# Tracing mutations in a minibinder designed against a RelE/ParE family toxin

The starting design was a helical, 90-residue minibinder aimed at a type II toxin-antitoxin system RelE/ParE family toxin from an unclassified Rhizobium.

Target sequence: MNVSFTPQATADLSEIHSYIREFDPSAADRILSRIRQVIEIFENFPLLGREGSINGTREFAISGLPYTIVYRIISAVDLDILTIVHQRKLYPPQQD

Starting binder sequence: SRAGLEALKEKTLALLKAEHPGVEEAILRRYANYLVNLAAKNIGASEEELIRPAQKTGELMPPESQEIMRSAIRIAAEKGYFEEAKRLAQ

Here is the predicted structure of the unmutated complex.
């Protein structure tokens, strides 16, 4: 499979990196590296994510990270990474 | 040869289907293709040098997928399919 990033997915990666870098720069690099490693798995295993809430999409929750990769299989050979969402945006934790 | 590699993928798939009857064939085919292609692209690698990256890839997957990858690796090792794939790729 040929894996491509949408502009939104590229922006999401940049935002994730910038956010974490403010707290721990080395952690920011490690987390992005792990996200990219998971995305590389879709080259051979495009069906690894479950069917998404939006029709025609698939979702893969990265183990141990609060991120879900949302992607779409475009053809037999092409796959797009649509966005990378933070779990907290859907269910923000209560801070008390 | 290419035809020989495709036949090896089908053999691997058949054994995976026998061990994972509740899993769709299209899913299992991805594992068979992955391992045969991995070996065919690395004809100079030892069996251990092929198993290690396949195991690391599996560790990034959900538990049920890790089980399929472990099964596929075991089948390829037990049947000599890593060596057969390398021979067919020459």

All structures and outcomes here came from computational prediction, and none was confirmed by experiment.

The binder sat over a target helix and the loop following it. From its helix 2, Arg30, Tyr31 and Tyr34 met the target's Phe45, as did Met61 from a loop and Met69 from helix 4. The binder's Leu60, in helix 3, rested on target Ile41, and its Pro62 reached Phe60 on a target strand. Each variant was built on and compared with the current lead, initially this design.

## Arg30→Ile + Tyr31→Gly

In helix 2, Arg30 had lain against the target's Phe45 and Pro46, and Tyr31 against Phe45. The calculation strongly disfavored this variant, and no reliable binding pose emerged. Glycine removes an aromatic contact and tends to destabilize helices, while branched isoleucine cannot reach as far as arginine. Either could have been responsible.

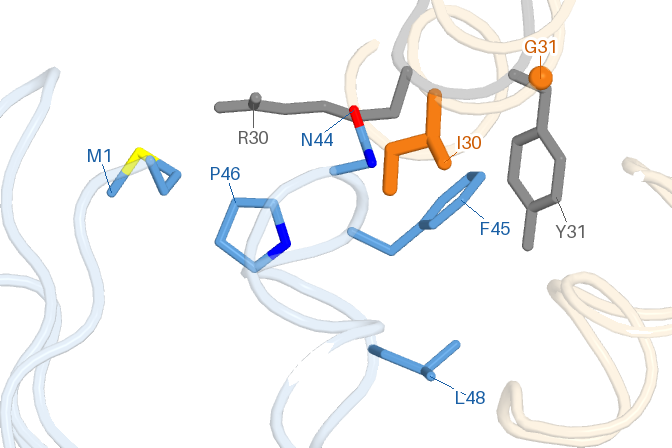
Arg30→Ile + Tyr31→Gly overlaid on the earlier pose near target Asn44, Phe45 and Pro46, with old side chains gray, new ones orange and target residues blue. Only one of the repeated predictions is pictured each time, with dashes for its possible hydrogen bonds; the discussion ignores those that don't recur across predictions.

## Ile27→Leu + Met61→Phe

Ile27 of helix 2 had only grazed target Leu47, whereas Met61 had nestled against target Phe45 and Leu48. This pair was also heavily disfavored, leaving the binder's placement uncertain. A rigid ring may not fit where flexible methionine did, although the mutation at 27 could have contributed.

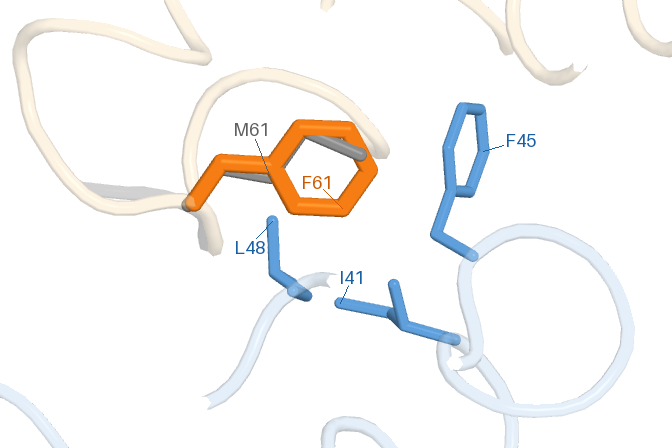
Met61→Phe overlaid on the earlier pose, beside target Ile41, Phe45 and Leu48.

## Arg30→Ala + Leu60→Phe

Arg30 had covered target Phe45 and Pro46, and Leu60 had touched only Ile41 on the target helix. The calculation favored the combination, which became the current lead.

Ala30 kept the Phe45 contact but not Pro46. The binder's new Phe60 spread across target Arg34, Gln37, Val38 and Ile41, and its Thr57 also met Ile41. Broader coverage of the helix may have helped, as may removing a long, charged side chain beside a nonpolar loop.

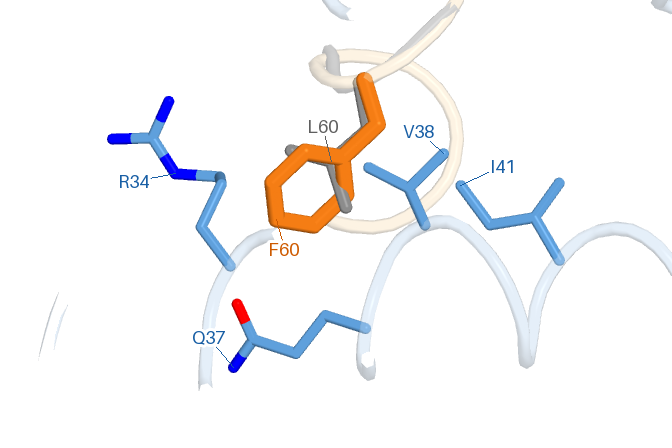
Leu60→Phe with target Arg34, Gln37, Val38 and Ile41.

## Tyr31→Phe + Phe60→Leu

Binder Tyr31 had leaned on target Phe45, and binder Phe60 had spanned the target helix. The calculation was essentially indifferent to these mutations, so the lead stayed.

Phe31 still met Phe45, suggesting that the hydroxyl was dispensable. Leu60 now reached the same residues as the phenylalanine had, although Thr57 lost Ile41. The wider footprint therefore did not require a ring at 60, a reason not to credit the previous gain to phenylalanine alone.

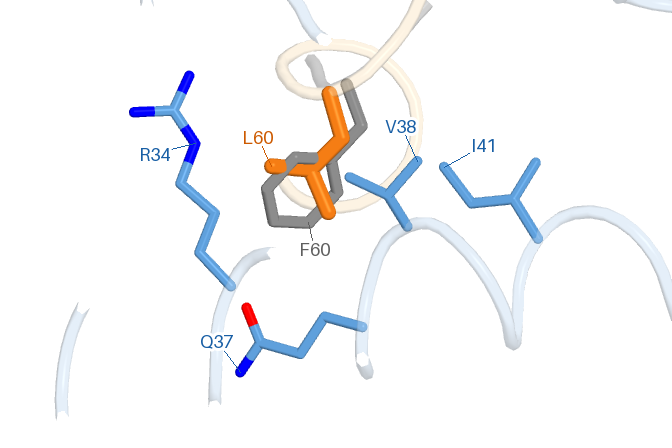
Phe60→Leu with target Arg34, Gln37, Val38 and Ile41.

## Ala30→Glu

Ala30 had contacted only Phe45 of the target loop. Glutamate was favored by the calculation, and this variant became the current lead, carrying Glu30 and Phe60 forward.

Glu30 lay along target Phe45, Pro46 and Leu47 and hydrogen-bonded to the Leu47 backbone, while binder Phe60 lost touch with target Val38. Glutamate probably suited this spot because its methylenes could rest on the nonpolar loop while its carboxylate accepted a hydrogen bond from a backbone NH.

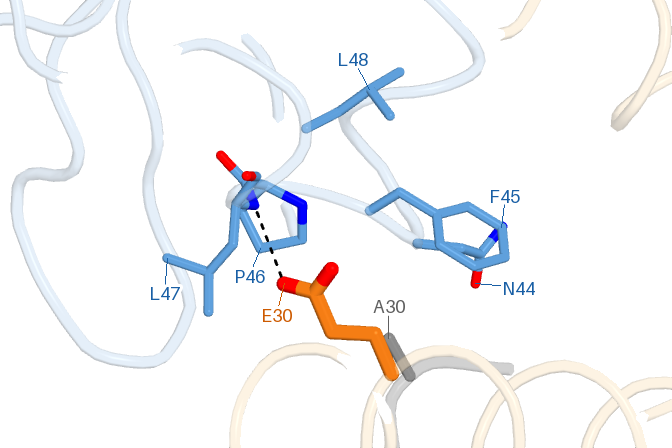
Ala30→Glu beside the target loop residues Phe45, Pro46 and Leu47.

## Ala26→Arg + Glu30→Ala

Binder Ala26 had just brushed target Leu47, and Glu30 had bonded to that residue's backbone. The result was strongly disfavored, with no dependable pose. Alanine gave up the hydrogen bond, but the previous lead had docked with Ala30 and differed from this variant only at 26. That implicated arginine, perhaps too bulky or too charged to sit beside Leu47.

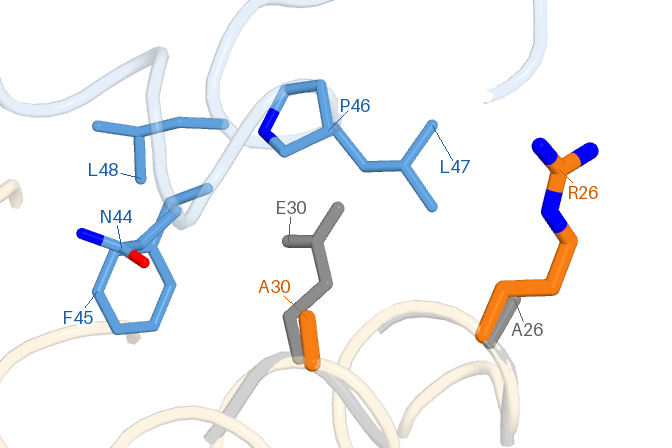
Ala26→Arg + Glu30→Ala overlaid on the earlier pose, near target Phe45, Pro46 and Leu47.

## Glu30→Lys

This mutation reversed the charge of the side chain that had run along target Phe45, Pro46 and Leu47. The calculation disfavored it by a wide margin and could not settle on a pose. Lysine cannot accept the backbone hydrogen bond, but that was probably only part of the cause, since alanine and arginine had both allowed docking in earlier designs.

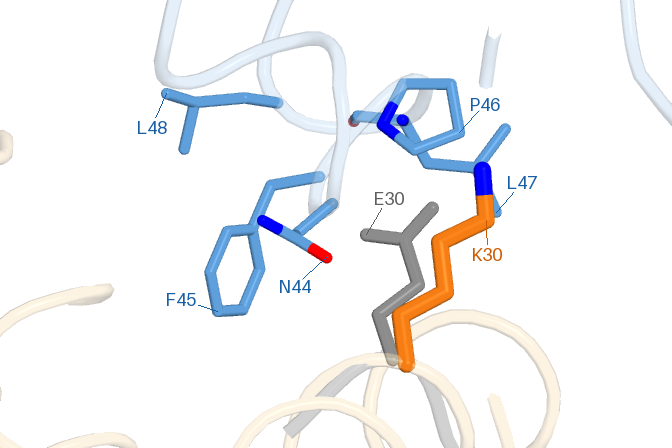
Glu30→Lys overlaid on the earlier pose, with target Asn44 through Leu48.

## Glu30→His

Here an imidazole ring replaced the glutamate bonded to the target's Leu47 backbone. Histidine was strongly disfavored. It still touched target Phe45, Pro46 and Leu47, but its hydrogen bond went to the backbone of Asn44 instead. The location and geometry of the bond apparently mattered more than simply having one.

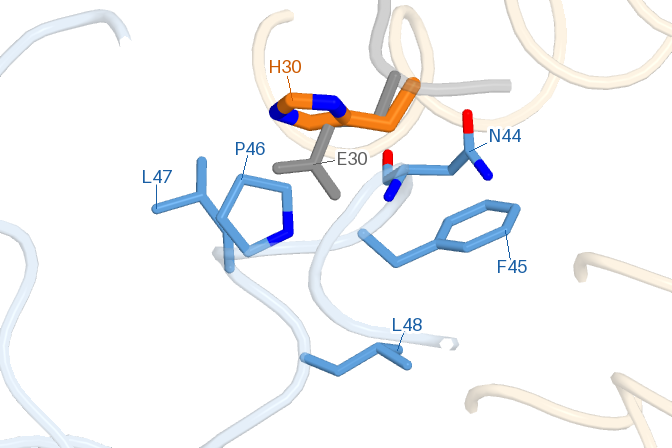
Glu30→His with target Asn44, Phe45, Pro46 and Leu47.

## Met61→Val

From its loop, binder Met61 had reached both Phe45 and Leu48 of the target. Valine was sharply disfavored by the calculation, and the complex had no trustworthy arrangement. Valine is hydrophobic too, but short and branched. Together with the earlier Phe61 variant, this suggested a need for methionine's reach and flexibility.

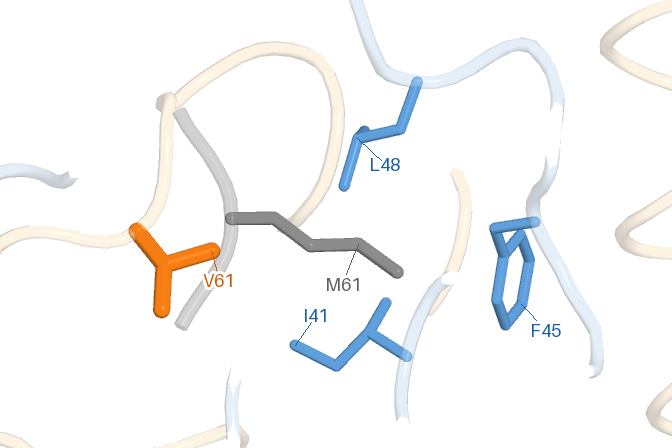
Met61→Val overlaid on the earlier pose, beside target Ile41, Phe45 and Leu48.

## Glu30→Arg + Ser65→Ile

Glu30 had hydrogen-bonded to the target loop, while Ser65 in helix 4 had made only glancing contact with target Leu48. The calculation strongly disfavored the pair and gave no convincing pose. Arginine could not replace glutamate as an acceptor, but the starting design had docked with it, so crowding from Ile65 may have added to the loss.

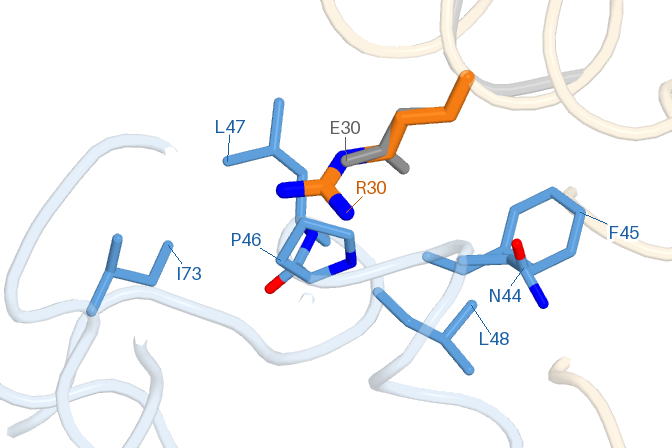
Glu30→Arg overlaid on the earlier pose, with target Phe45, Pro46, Leu47 and Leu48.

## Met69→Phe

Met69 had pressed against target Phe45 from helix 4. Placing a ring there was heavily disfavored. Phe69 still contacted Phe45, and binder Thr57 switched from target Ile41 to Phe45. The contacts did not clearly explain so large a loss, though the stiffer side chain may have disturbed the packing around Phe45.

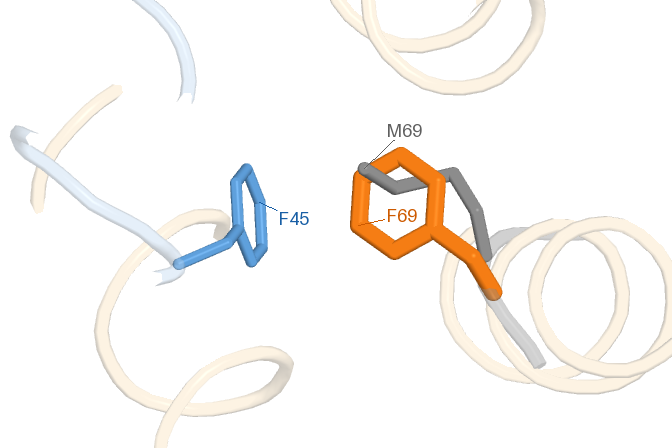
Met69→Phe next to target Phe45.

## Glu30→Gln + Pro62→Leu

Glu30 had bonded to the target's Leu47 backbone, and Pro62 in the binder loop had rested on the target's Phe60. The calculation disfavored this variant, though not drastically.

Gln30 preserved the loop contacts and the hydrogen bond, and the binder's own Phe60 regained target Val38. Leu62, however, made no consistent contact. Losing proline's packing and rigidity was a plausible cause, but losing the charge at 30 could also have mattered.

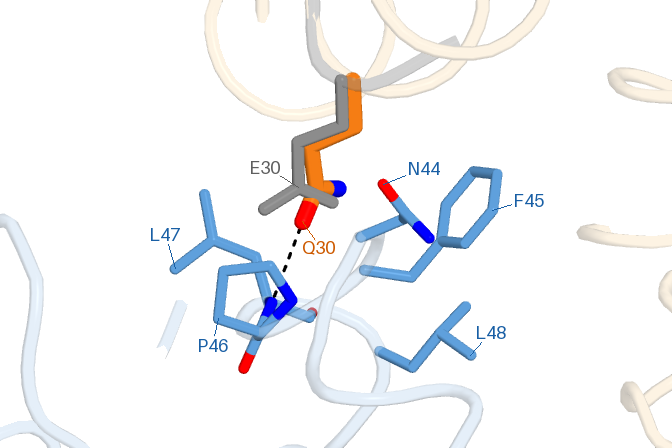
Glu30→Gln with target Phe45, Pro46 and Leu47.

## Ile27→Ala + Glu30→Tyr

In the current lead, Ile27 had settled against target Leu47, near Glu30 and its backbone bond. These mutations were strongly disfavored. Ala27 scarcely reached Leu47, and Tyr30 covered target Phe45, Pro46 and Leu47 without a hydrogen bond. Both the nonpolar and the polar hold on Leu47 had diminished, which likely explained the result.

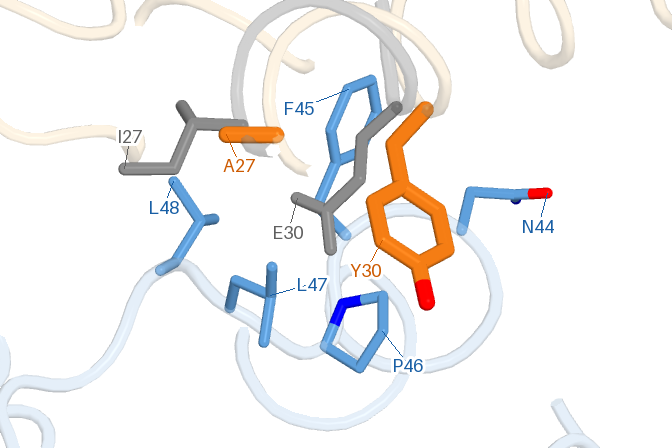
Ile27→Ala + Glu30→Tyr near target Phe45, Pro46 and Leu47.

## Phe60→Ala + Met69→Val

Binder Phe60 had lain across target Arg34, Gln37 and Ile41, and Met69 had met target Phe45. The calculation came out strongly against the variant, with no well-defined pose. Shortening both side chains probably left gaps in separate parts of the interface, though their individual costs could not be separated.

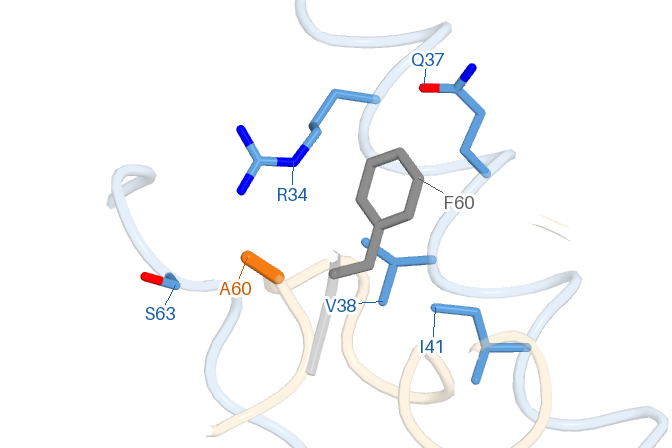
Phe60→Ala overlaid on the earlier pose, with target Arg34, Gln37, Val38 and Ile41.

## Ile27→Ala + Phe60→Val

Ile27 had contacted Leu47 in the target loop, and binder Phe60 had covered the target helix. This pairing was greatly disfavored and could not be placed reliably. Valine may have been too short to span the helix as leucine and phenylalanine did, but trimming Ile27 was an equally possible cause.

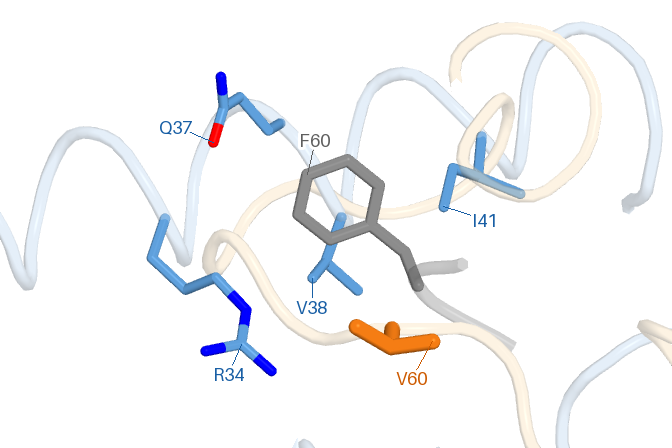
Phe60→Val overlaid on the earlier pose, with target Arg34, Gln37, Val38 and Ile41.

## Phe60→Tyr + Ser65→Phe

Binder Phe60 had touched target Arg34, Gln37 and Ile41, while Ser65 had skimmed target Leu48. The variant was disfavored by the calculation.

Tyr60 added contact with target Val38 and a hydrogen bond to Gln37, and Phe65 lay against Leu48. Elsewhere, binder Ile27 lost Leu47 and Thr57 lost Ile41. The added bulk may have shifted the binder, trading existing contacts for new ones.

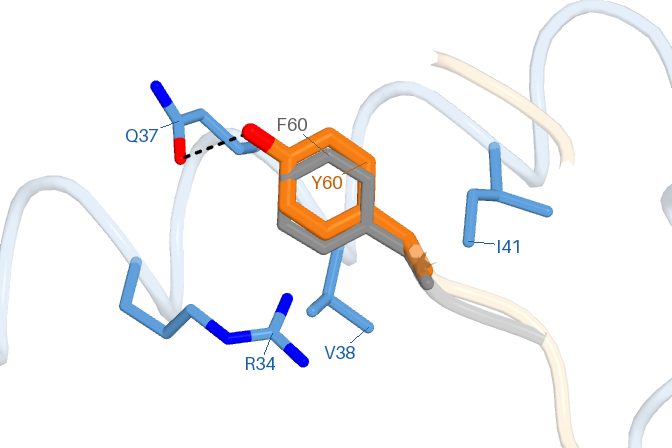
Phe60→Tyr with target Arg34, Gln37, Val38 and Ile41.

## Tyr34→Glu + Met69→Pro

Binder Tyr34 in helix 2 had covered target Asn44 and Phe45, and Met69 had also met Phe45. The calculation strongly disfavored the pair and found no credible pose. Glutamate replaced an aromatic surface with a charge, and proline probably distorted helix 4, so either could have disrupted the enclosure around Phe45.

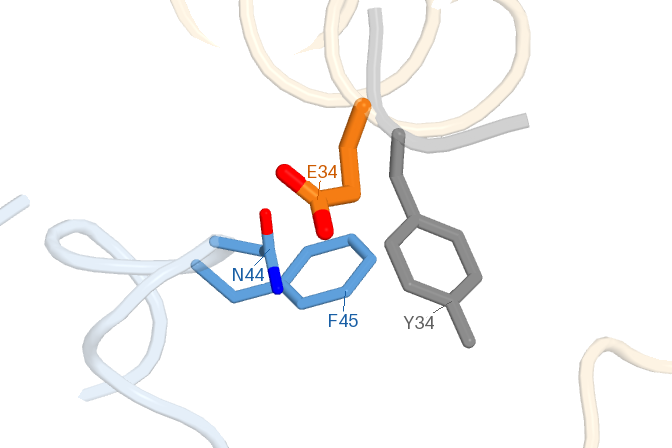
Tyr34→Glu overlaid on the earlier pose, beside target Asn44 and Phe45.

## The resulting design

The best design overall came from the Ala30→Glu variant and differed from the start by Arg30→Glu + Leu60→Phe. The calculation strongly favored it over the starting design, and its interface was predicted with confidence.

Final binder sequence: SRAGLEALKEKTLALLKAEHPGVEEAILREYANYLVNLAAKNIGASEEELIRPAQKTGEFMPPESQEIMRSAIRIAAEKGYFEEAKRLAQ

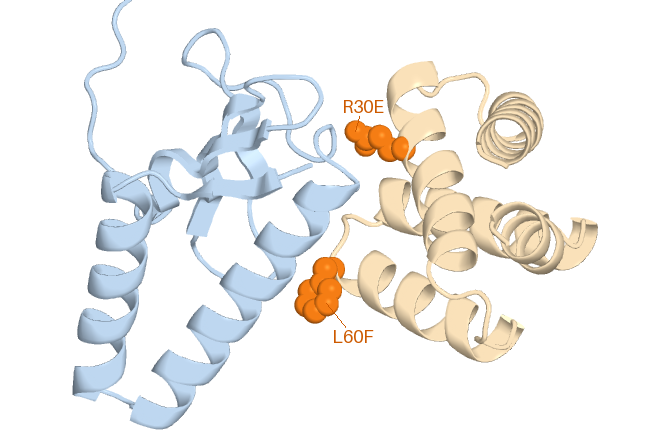
The whole final complex, with the target pale blue, the binder pale orange and side chains that differ from the start as orange spheres.

## What this target wants from a binder

The predictions favored a close, largely nonpolar enclosure around target Phe45, formed by binder Tyr31, Tyr34, Met61 and Met69. Phenylalanine appeared acceptable at 31, but the methionines were best kept: valine at 61 and phenylalanine at 69 were each costly alone.

At binder position 30, the calculation preferred glutamate, lying along the target loop and hydrogen-bonding to the Leu47 backbone. Glutamine made the same bond, but appeared only in a disfavored pair. On the target helix, the predictions favored a sizable hydrophobic residue at binder position 60, phenylalanine or possibly leucine, covering Arg34, Gln37 and Ile41 with Thr57 alongside. Binder Ile27 against target Leu47 and Pro62 against the target's Phe60 completed the modelled interface.

The predictions argued against lysine or histidine at binder position 30 and arginine at 26. Evidence from paired mutations also cautioned against small residues at 27 or 60, bulky ones at 65, and glycine or proline within the contacting helices. Extra contacts alone did not ensure stronger predicted binding, and the favored design combined close packing with a well-placed backbone hydrogen bond.